The target is a DUF192 domain-containing protein from Rhodobacterales, and the sequence shown may be just one domain of it.

Target sequence: MGMRRGSGNSGSRMGRMSHIRGAIAAGLCLAGPLWAETPGATALKDAAQSGSQASRQAATGEEASSCDRDRVDLRGAWGQARFHVEIADEPDERNQGLMNRPEMARGDGMLFIYEEPVRATFWMRNTLIPLDMIFLGSDGVVASIHENAVPLDETVIDGGEGVLAVLEINGGLAREFGIVSGTQLRHPGLPQEQAVWPCADR

The starting design is an 85-residue minibinder: MKELEIKGENATVERIKEMIEKIDKGELELPKEVKEALEKGEPVGLTVEVEIENGKKTKLVFHAQIESYEDLKKVLEQVLKMLEQ

Structure prediction before any mutation:
Amino acid sequence: MGMRRGSGNSGSRMGRMSHIRGAIAAGLCLAGPLWAETPGATALKDAAQSGSQASRQAATGEEASSCDRDRVDLRGAWGQARFHVEIADEPDERNQGLMNRPEMARGDGMLFIYEEPVRATFWMRNTLIPLDMIFLGSDGVVASIHENAVPLDETVIDGGEGVLAVLEINGGLAREFGIVSGTQLRHPGLPQEQAVWPCADR
Amino acid sequence: MKELEIKGENATVERIKEMIEKIDKGELELPKEVKEALEKGEPVGLTVEVEIENGKKTKLVFHAQIESYEDLKKVLEQVLKMLEQ
């Protein structure tokens, strides 16, 4: 699990945790806290800020709060984002979707989950707000994104094959945050053994 | 809400084309409760599942609400178009 960024300090202490030179810099300078960053969530914070309007909670990152049914986390080279979601994992819920909603908060969305990978298709009939549709495979990785689906448009949108889940959020947010194919999403409703970013991971 | 499923042996390209023709002729038979809902303009949940590529490799799935036979026809026509690509 050493995929953490860089552990750039890897041998800085000279590989030997030395007790160093007395006090000199003792803690003071070490306060390398120039940026006062905490480990872990820090590496993702900078990128999350660049795309951050909906949720800045990319920094939580703890085992106890890693996943929740009503929430998705996304991460990629662009940073991290978090959305609060309703789940559509039964046919009647998927058939309803976000129809007839006159608005949706920027931090909210809907996660559609299928029982097996499918070629998922959707339309915007009776859907009053523009949506970005983010199509995910069984491994929780974004395969494709349909941006700014047009309200009320009854042309069928094809999410492609191998889709296990779809995240729908307000239109334009994927581009605003930099969410692209290859982005990783975690949620407890996805198969954890296949997940590139499982709920037990940070 | 009433539910209509088109899957399995009723979800082949041939059967879907037949359904579209029957809609055009006013001859499509649907379960009574679904027919009544569509005639009243009430929403019906629609699920279409079509097996593609060797029948067992993948499944095209469409979930929607429809309120008329015209809506059903439009869905079926678009599904056919996708299957022909």

The site centers on a target strand running from V118 to F122, which pairs with the binder's third strand. Beside it lie W123 and R125, a helix bearing D92, R94 and N95, and a stretch from E154 to E161 that mixes acidic and nonpolar residues.

All structures and binding changes here are computed by a structure prediction model, not measured. Every edit is made in the binder, and each variant is compared with the template, the best design so far.

## Variant 1: positions 65 and 67

The edits are Q to F at position 65 and E to M at position 67. Q65 touches the target's N95 and M99 and hydrogen-bonds to Q96, while E67 forms a salt bridge with R125. The pair is predicted to be highly unfavorable for binding. No reliable complex emerges, perhaps because both nonpolar replacements give up polar partners.

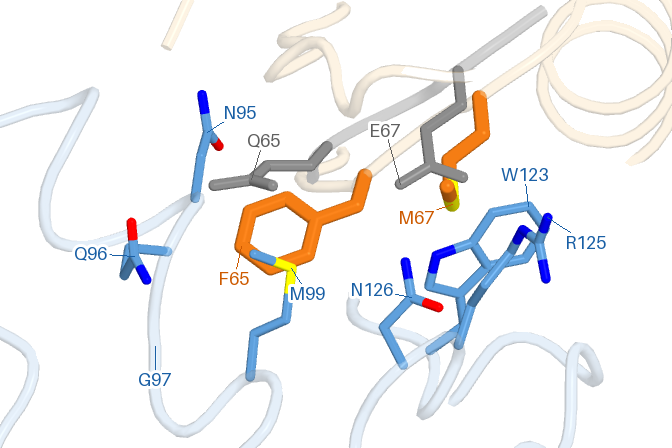
Q to F at position 65 and E to M at position 67 near target N95, Q96 and R125, with old side chains gray, new ones orange and target residues blue. Throughout, dashed lines are the polar contacts of just the one model drawn; the text follows the consensus of the predictions, so the two can differ.

## Variant 2: positions 52 and 63

Next come I to R at position 52 and H to N at position 63. I52, in a loop, grazes the target's R119. H63, on the third strand, touches P91, R94 and Y114 and hydrogen-bonds to N95. Predicted binding rises sharply, and this becomes the template.

R52 forms a salt bridge with target E161, despite the nearby positive R119. N63 hydrogen-bonds to N95 and Y114, and its backbone pairs with T121. The binder's T58 also gains contacts with P117 through R119. Both the charge pair and the longer strand pairing may contribute.

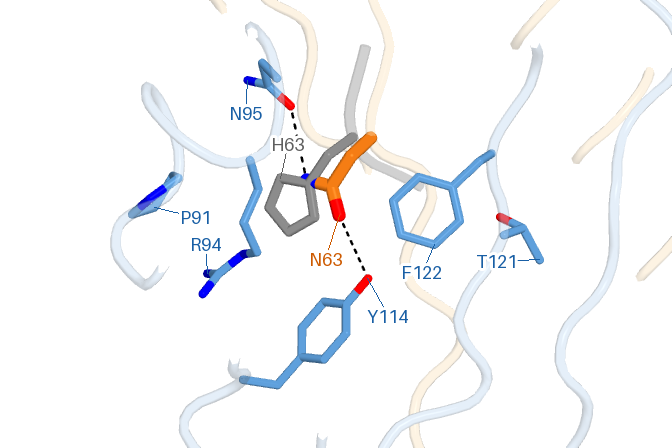
H to N at position 63, with target R94, N95, Y114 and T121.

## Variant 3: positions 62 and 82

This variant has F to E at position 62 and M to L at position 82. F62 rests against the target's T121, F122, W123 and V156, and M82, on the third helix, reaches T121 and V156. In the model, this binder falls far short of the template. It finds no dependable placement, plausibly because burying a carboxylate in a largely nonpolar patch is costly.

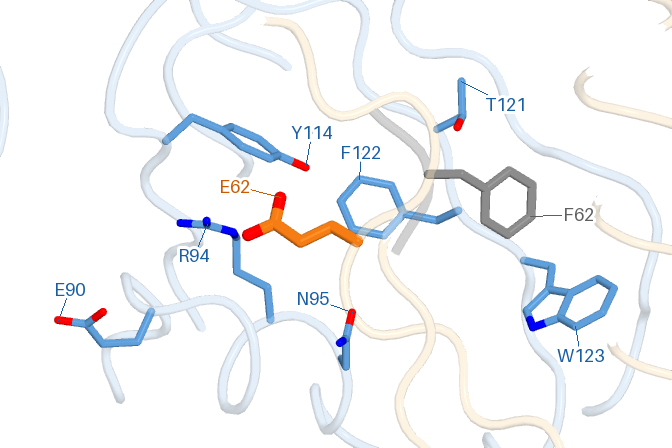
F to E at position 62, overlaid on the template's pose, with target T121, F122 and W123.

## Variant 4: positions 3 and 62

Here the edits are E to R at position 3 and F to T at position 62. E3, on the first strand, touches target D92 and hydrogen-bonds to N95, while F62 covers the nonpolar patch. When both are introduced, the predicted complex is much weaker. R3 only brushes P91 and D92. T62 hydrogen-bonds to T121 but leaves F122, W123 and V156, suggesting it is too small for the patch.

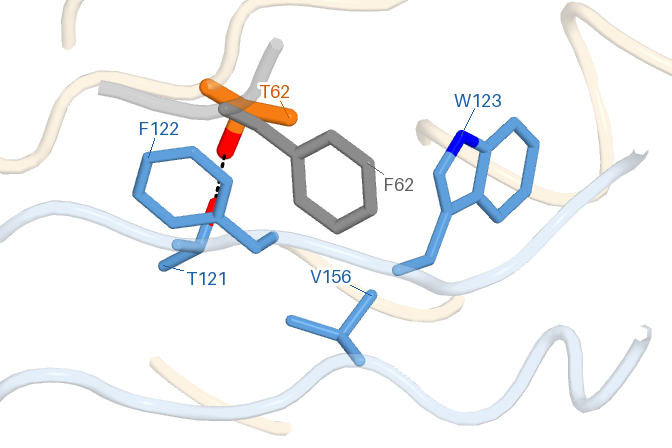
F to T at position 62, with target T121, F122, W123 and V156.

## Variant 5: position 64

The single edit is A to H at position 64. A64 lies against target W123, and its backbone hydrogen-bonds to N95. Under this edit, predicted binding is worse. H64 keeps those contacts, reaches M99 and adds hydrogen bonding to W123, so the contacts do not explain the decline.

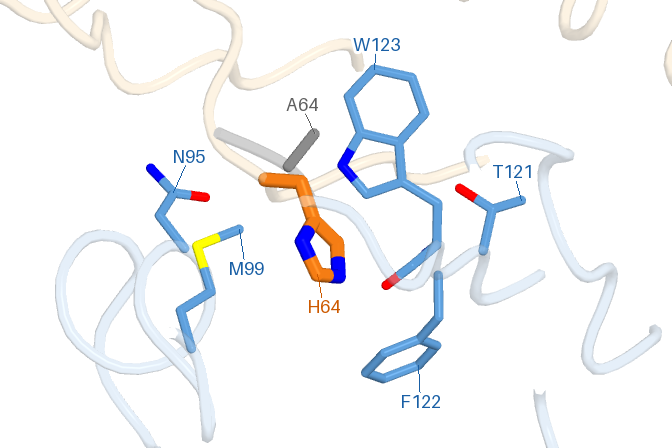
A to H at position 64, with target N95, M99 and W123.

## Variant 6: positions 64 and 67

The edits are A to D at position 64 and E to I at position 67. A64 meets the target's N95 and W123, while E67 pairs with R125 and hydrogen-bonds to N126. The combination is predicted to be strongly unfavorable. D64 contacts F122 and W123 but loses the backbone bond to N95, and I67 scarcely reaches R125. A charge beside aromatic rings and a missing salt bridge could both hurt.

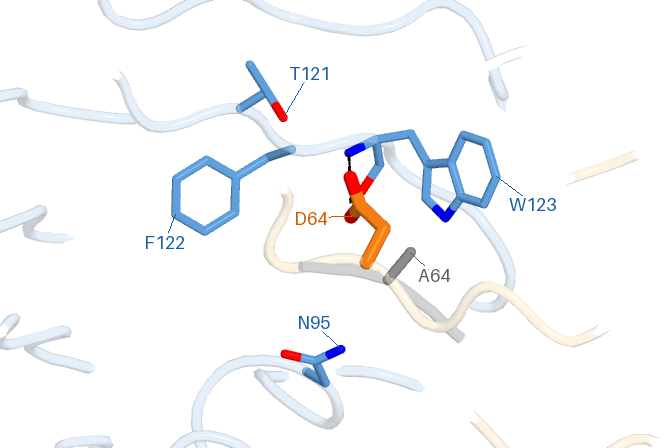
A to D at position 64, with target N95, F122 and W123.

## Variant 7: positions 46 and 64

Now take L to Y at position 46 and A to K at position 64. L46, on the second strand, has only a glancing contact with target N95, and A64 sits beside W123. Modelled binding drops steeply. The complex is too uncertain to read, though either larger side chain might cause crowding.

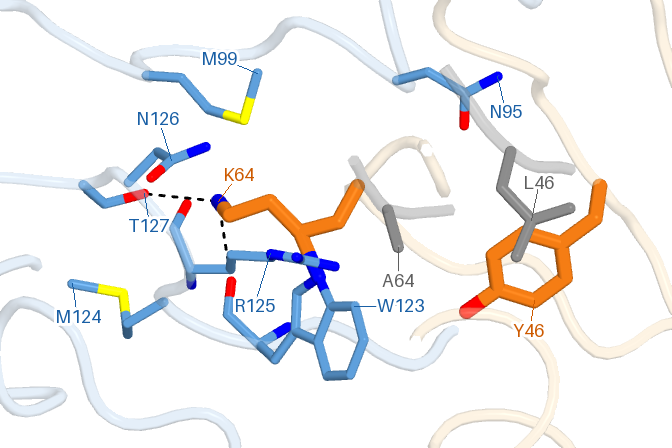
L to Y at position 46 and A to K at position 64, with target N95, M99 and W123.

## Variant 8: position 3

E to R at position 3 now appears alone. E3 hydrogen-bonds to target N95 and lies against D92, another acid. This binder is predicted to outperform the template, and it takes over that role.

R3 forms a salt bridge with D92, which probably outweighs the hydrogen bonds to N95 lost from binder positions 3 and 63. The result also points to T62 as the liability in variant 4.

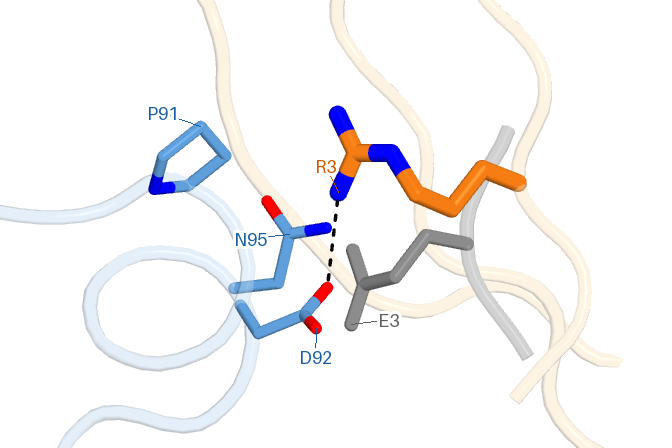
E to R at position 3, with target P91, D92 and N95.

## Variant 9: position 64

The edit is A to T at position 64, where alanine contacts the target's N95 and W123. With threonine, the predicted complex is about as tight as before, and the template stays. T64 keeps both contacts and adds a hydrogen bond to W123. Nearby, the binder's Q65 trades its bond to Q96 for a backbone bond to R125, and I66 leaves W123. Gains and losses seem to cancel.

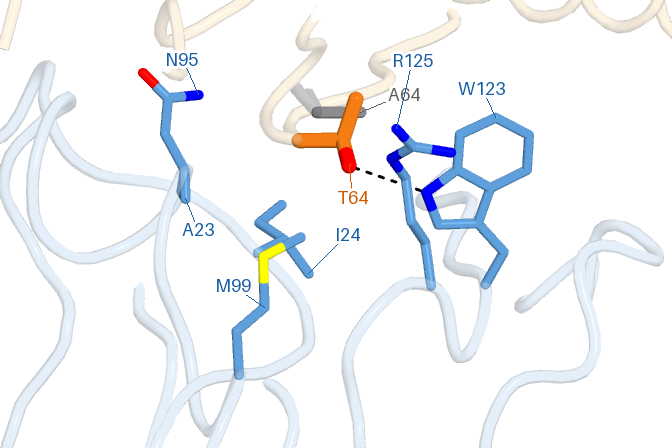
A to T at position 64, with target N95, M99, W123 and R125.

## Variant 10: positions 52 and 74

The edits are R to V at position 52 and K to R at position 74. R52 forms a salt bridge with target E161, and K74, on the third helix, forms one with E154. Under these edits, computed binding is worse. V52 has no lasting target contact, and the binder's T58 leaves P117 and V118. R74 keeps its bridge but approaches the positive R125, so lost attraction and added repulsion are both candidates.

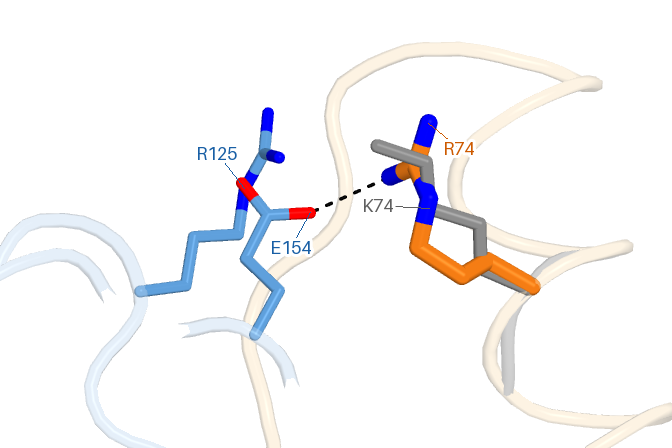
K to R at position 74, the old binder overlaid on the new pose, with target R125 and E154.

## Variant 11: positions 46 and 60

This variant carries L to K at position 46 and L to Q at position 60. L46 skims the target's N95, while L60 lies against R119 and T121. The pair is predicted to be very unfavorable. No trustworthy pose results; replacing these leucines with polar residues may disturb the interface or the binder's own packing.

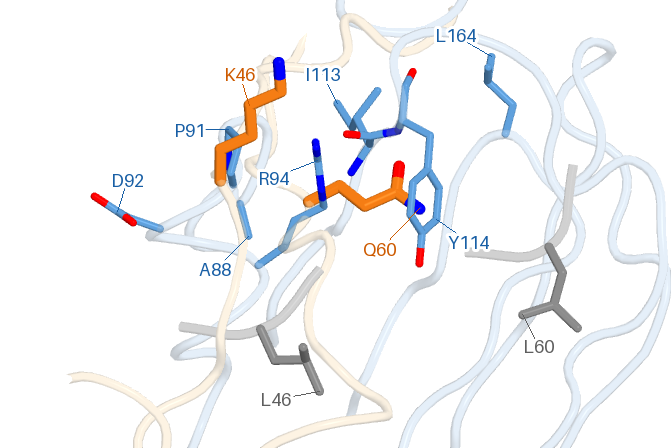
L to K at position 46 and L to Q at position 60, overlaid on the template's pose, with target P91, R94 and Y114.

## Variant 12: positions 62 and 66

Next are F to Y at position 62 and I to S at position 66. Both original residues touch target W123, and F62 also meets T121, F122 and V156. Binding falls sharply in the model, which cannot place the binder with confidence. A buried tyrosine hydroxyl or the loss of isoleucine's nonpolar surface could be responsible.

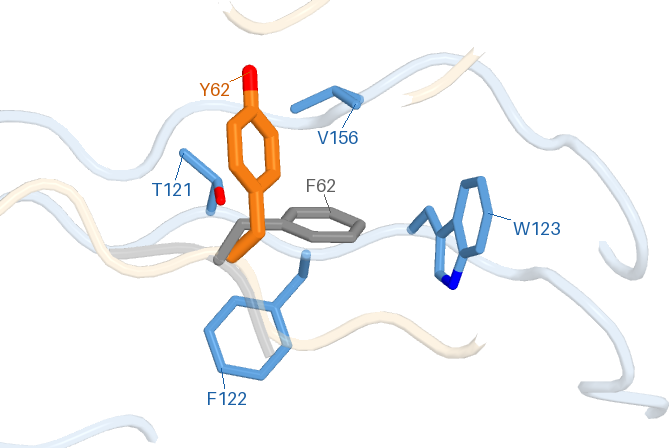
F to Y at position 62, with target T121, F122, W123 and V156.

## Variant 13: positions 57 and 78

The edits are K to N at position 57 and Q to A at position 78. K57 touches target E161. Q78, on the third helix, lies along T155 and V156 and hydrogen-bonds to the backbone of E154 and V156. This binder is predicted to underperform the template. N57 makes no steady contact, and A78 merely touches V156. Alanine's side chain cannot hydrogen-bond, which likely accounts for part of the loss.

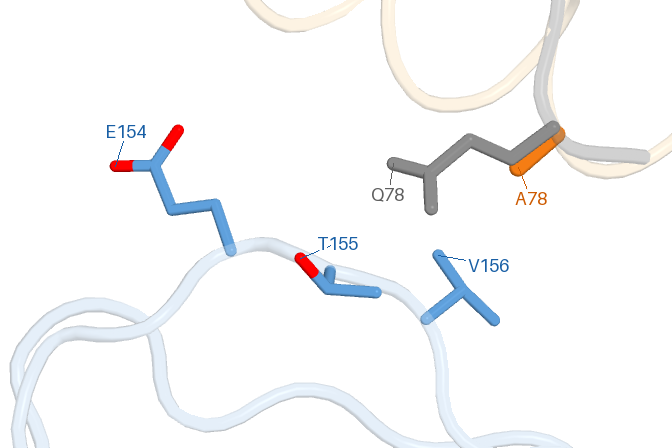
Q to A at position 78, with target E154, T155 and V156.

## Variant 14: positions 61 and 82

Here we have V to Y at position 61 and M to A at position 82. V61 touches target V118 and pairs through its backbone with R119 and T121. M82 contacts T121, V156 and D158. With these edits, the modelled complex is far weaker. Y61 preserves the pairing and hydrogen-bonds to R94, while A82 keeps only its backbone bond to R119. Lost packing at 82 or excess bulk at 61 may be the cause.

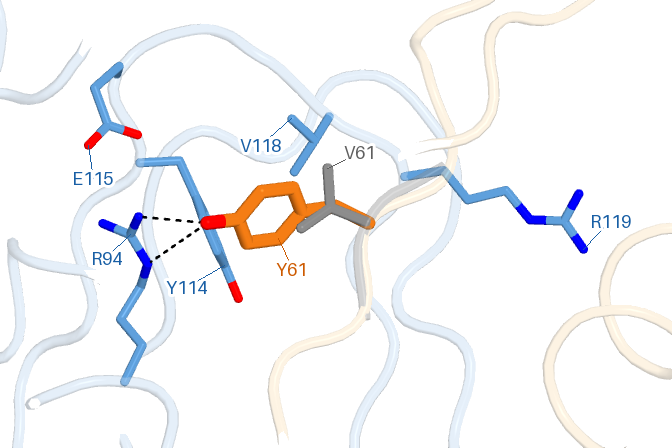
V to Y at position 61, with target R94, Y114, V118 and R119.

## Variant 15: positions 61 and 64

The edits are V to Q at position 61 and A to E at position 64. V61 pairs with the target strand, and A64 contacts N95 and W123. Predicted binding is much worse under this pair. Q61 maintains the pairing, but E64 loses the backbone bond to N95, and the binder's F62 leaves F122. As in variant 6, an acid at 64 may unsettle the strand, though it is not tested alone.

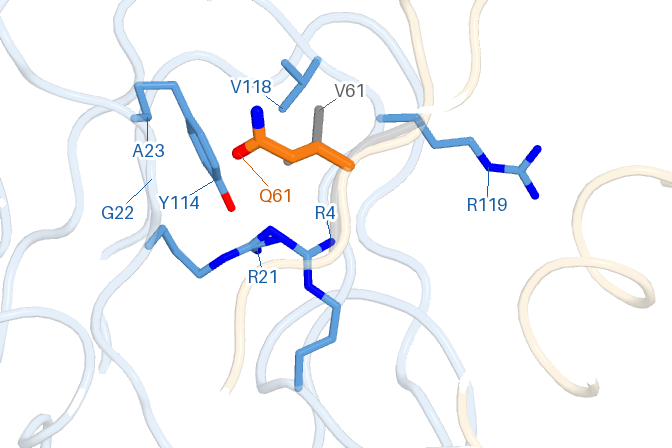
V to Q at position 61, the old binder overlaid on the new pose, with target Y114, V118 and R119.

## Variant 16: positions 62 and 82

This variant has F to M at position 62 and M to L at position 82. F62 covers the target's T121, F122, W123 and V156, and M82 touches T121, V156 and D158. The pair is predicted to be favorable and becomes the template.

M62 keeps all of phenylalanine's partners, while L82 retains D158 and the backbone bond to R119. Flexible methionine may fit the patch better, but neither edit is isolated. Since L82 is tolerated here, E62 is the likelier problem in variant 3.

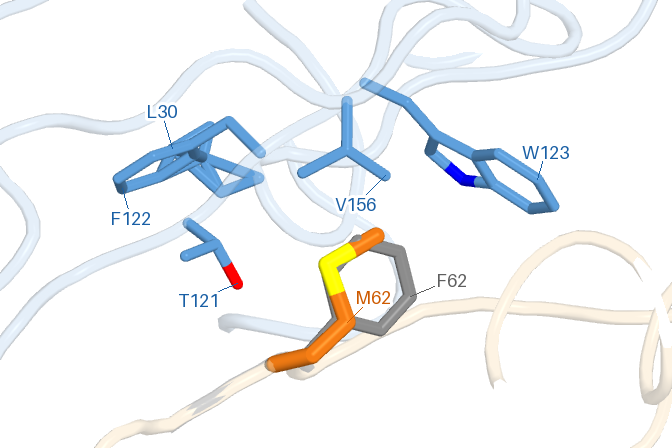
F to M at position 62, the old binder overlaid on the new pose, with target T121, F122, W123 and V156.

## Variant 17: positions 60 and 71

The edits are L to K at position 60 and D to K at position 71. L60 rests against target R119 and T121. D71, on the third helix, forms a salt bridge with R125 and lies near E154. Predicted binding drops heavily, and no credible complex forms. Each lysine would sit near a target arginine, so repulsion is a reasonable suspect.

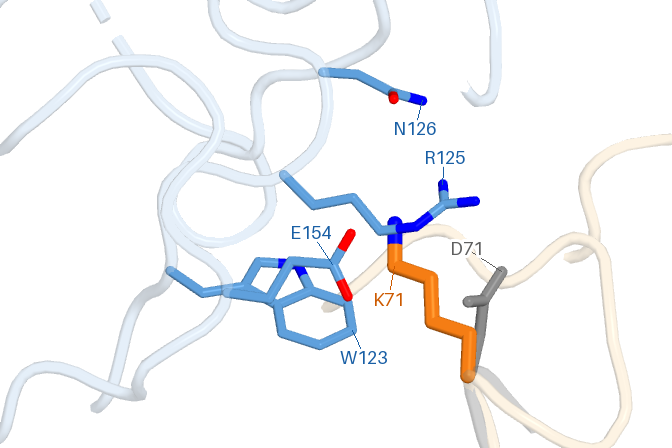
D to K at position 71, overlaid on the template's pose, with target W123, R125 and E154.

## What this target wants

The best design is variant 16, carrying R3, R52, M62, N63 and L82. Its modelled interface is confident, and its predicted binding is far better than the starting design's.

Final sequence: MKRLEIKGENATVERIKEMIEKIDKGELELPKEVKEALEKGEPVGLTVEVERENGKKTKLVMNAQIESYEDLKKVLEQVLKLLEQ

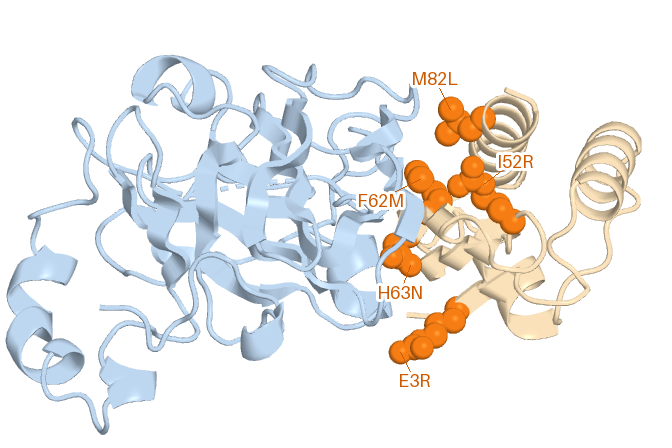
The final complex, with the target pale blue, the binder pale orange and side chains that differ from the start as orange spheres.

The predictions favor a binder strand that pairs with the target's R119 and T121 through the backbone of K59 and V61. Position 62 suits a sizable nonpolar side chain, methionine or phenylalanine, against F122, W123 and V156. Position 64 suits a small, uncharged one, alanine or threonine. The binder's L60, I66 and V75 supply further nonpolar contact, and leucine or methionine serves at 82.

Around this center, the predictions favor complementary charges: binder R3 with target D92, R52 with E161, K59 with E116, K74 with E154, and both E67 and D71 with R125. Neutral amides fit at 63, beside the target's R94 and N95, and at 78, against the backbone of E154 and V156.

The choices to avoid appear to be polar residues at 60 or 62, larger residues at 61, bulk or charge at 64, and removal of the acids facing R125. Most of these come from paired edits, so individual blame is tentative. Extra contacts alone do not ensure better predicted binding, as histidine at 64 shows.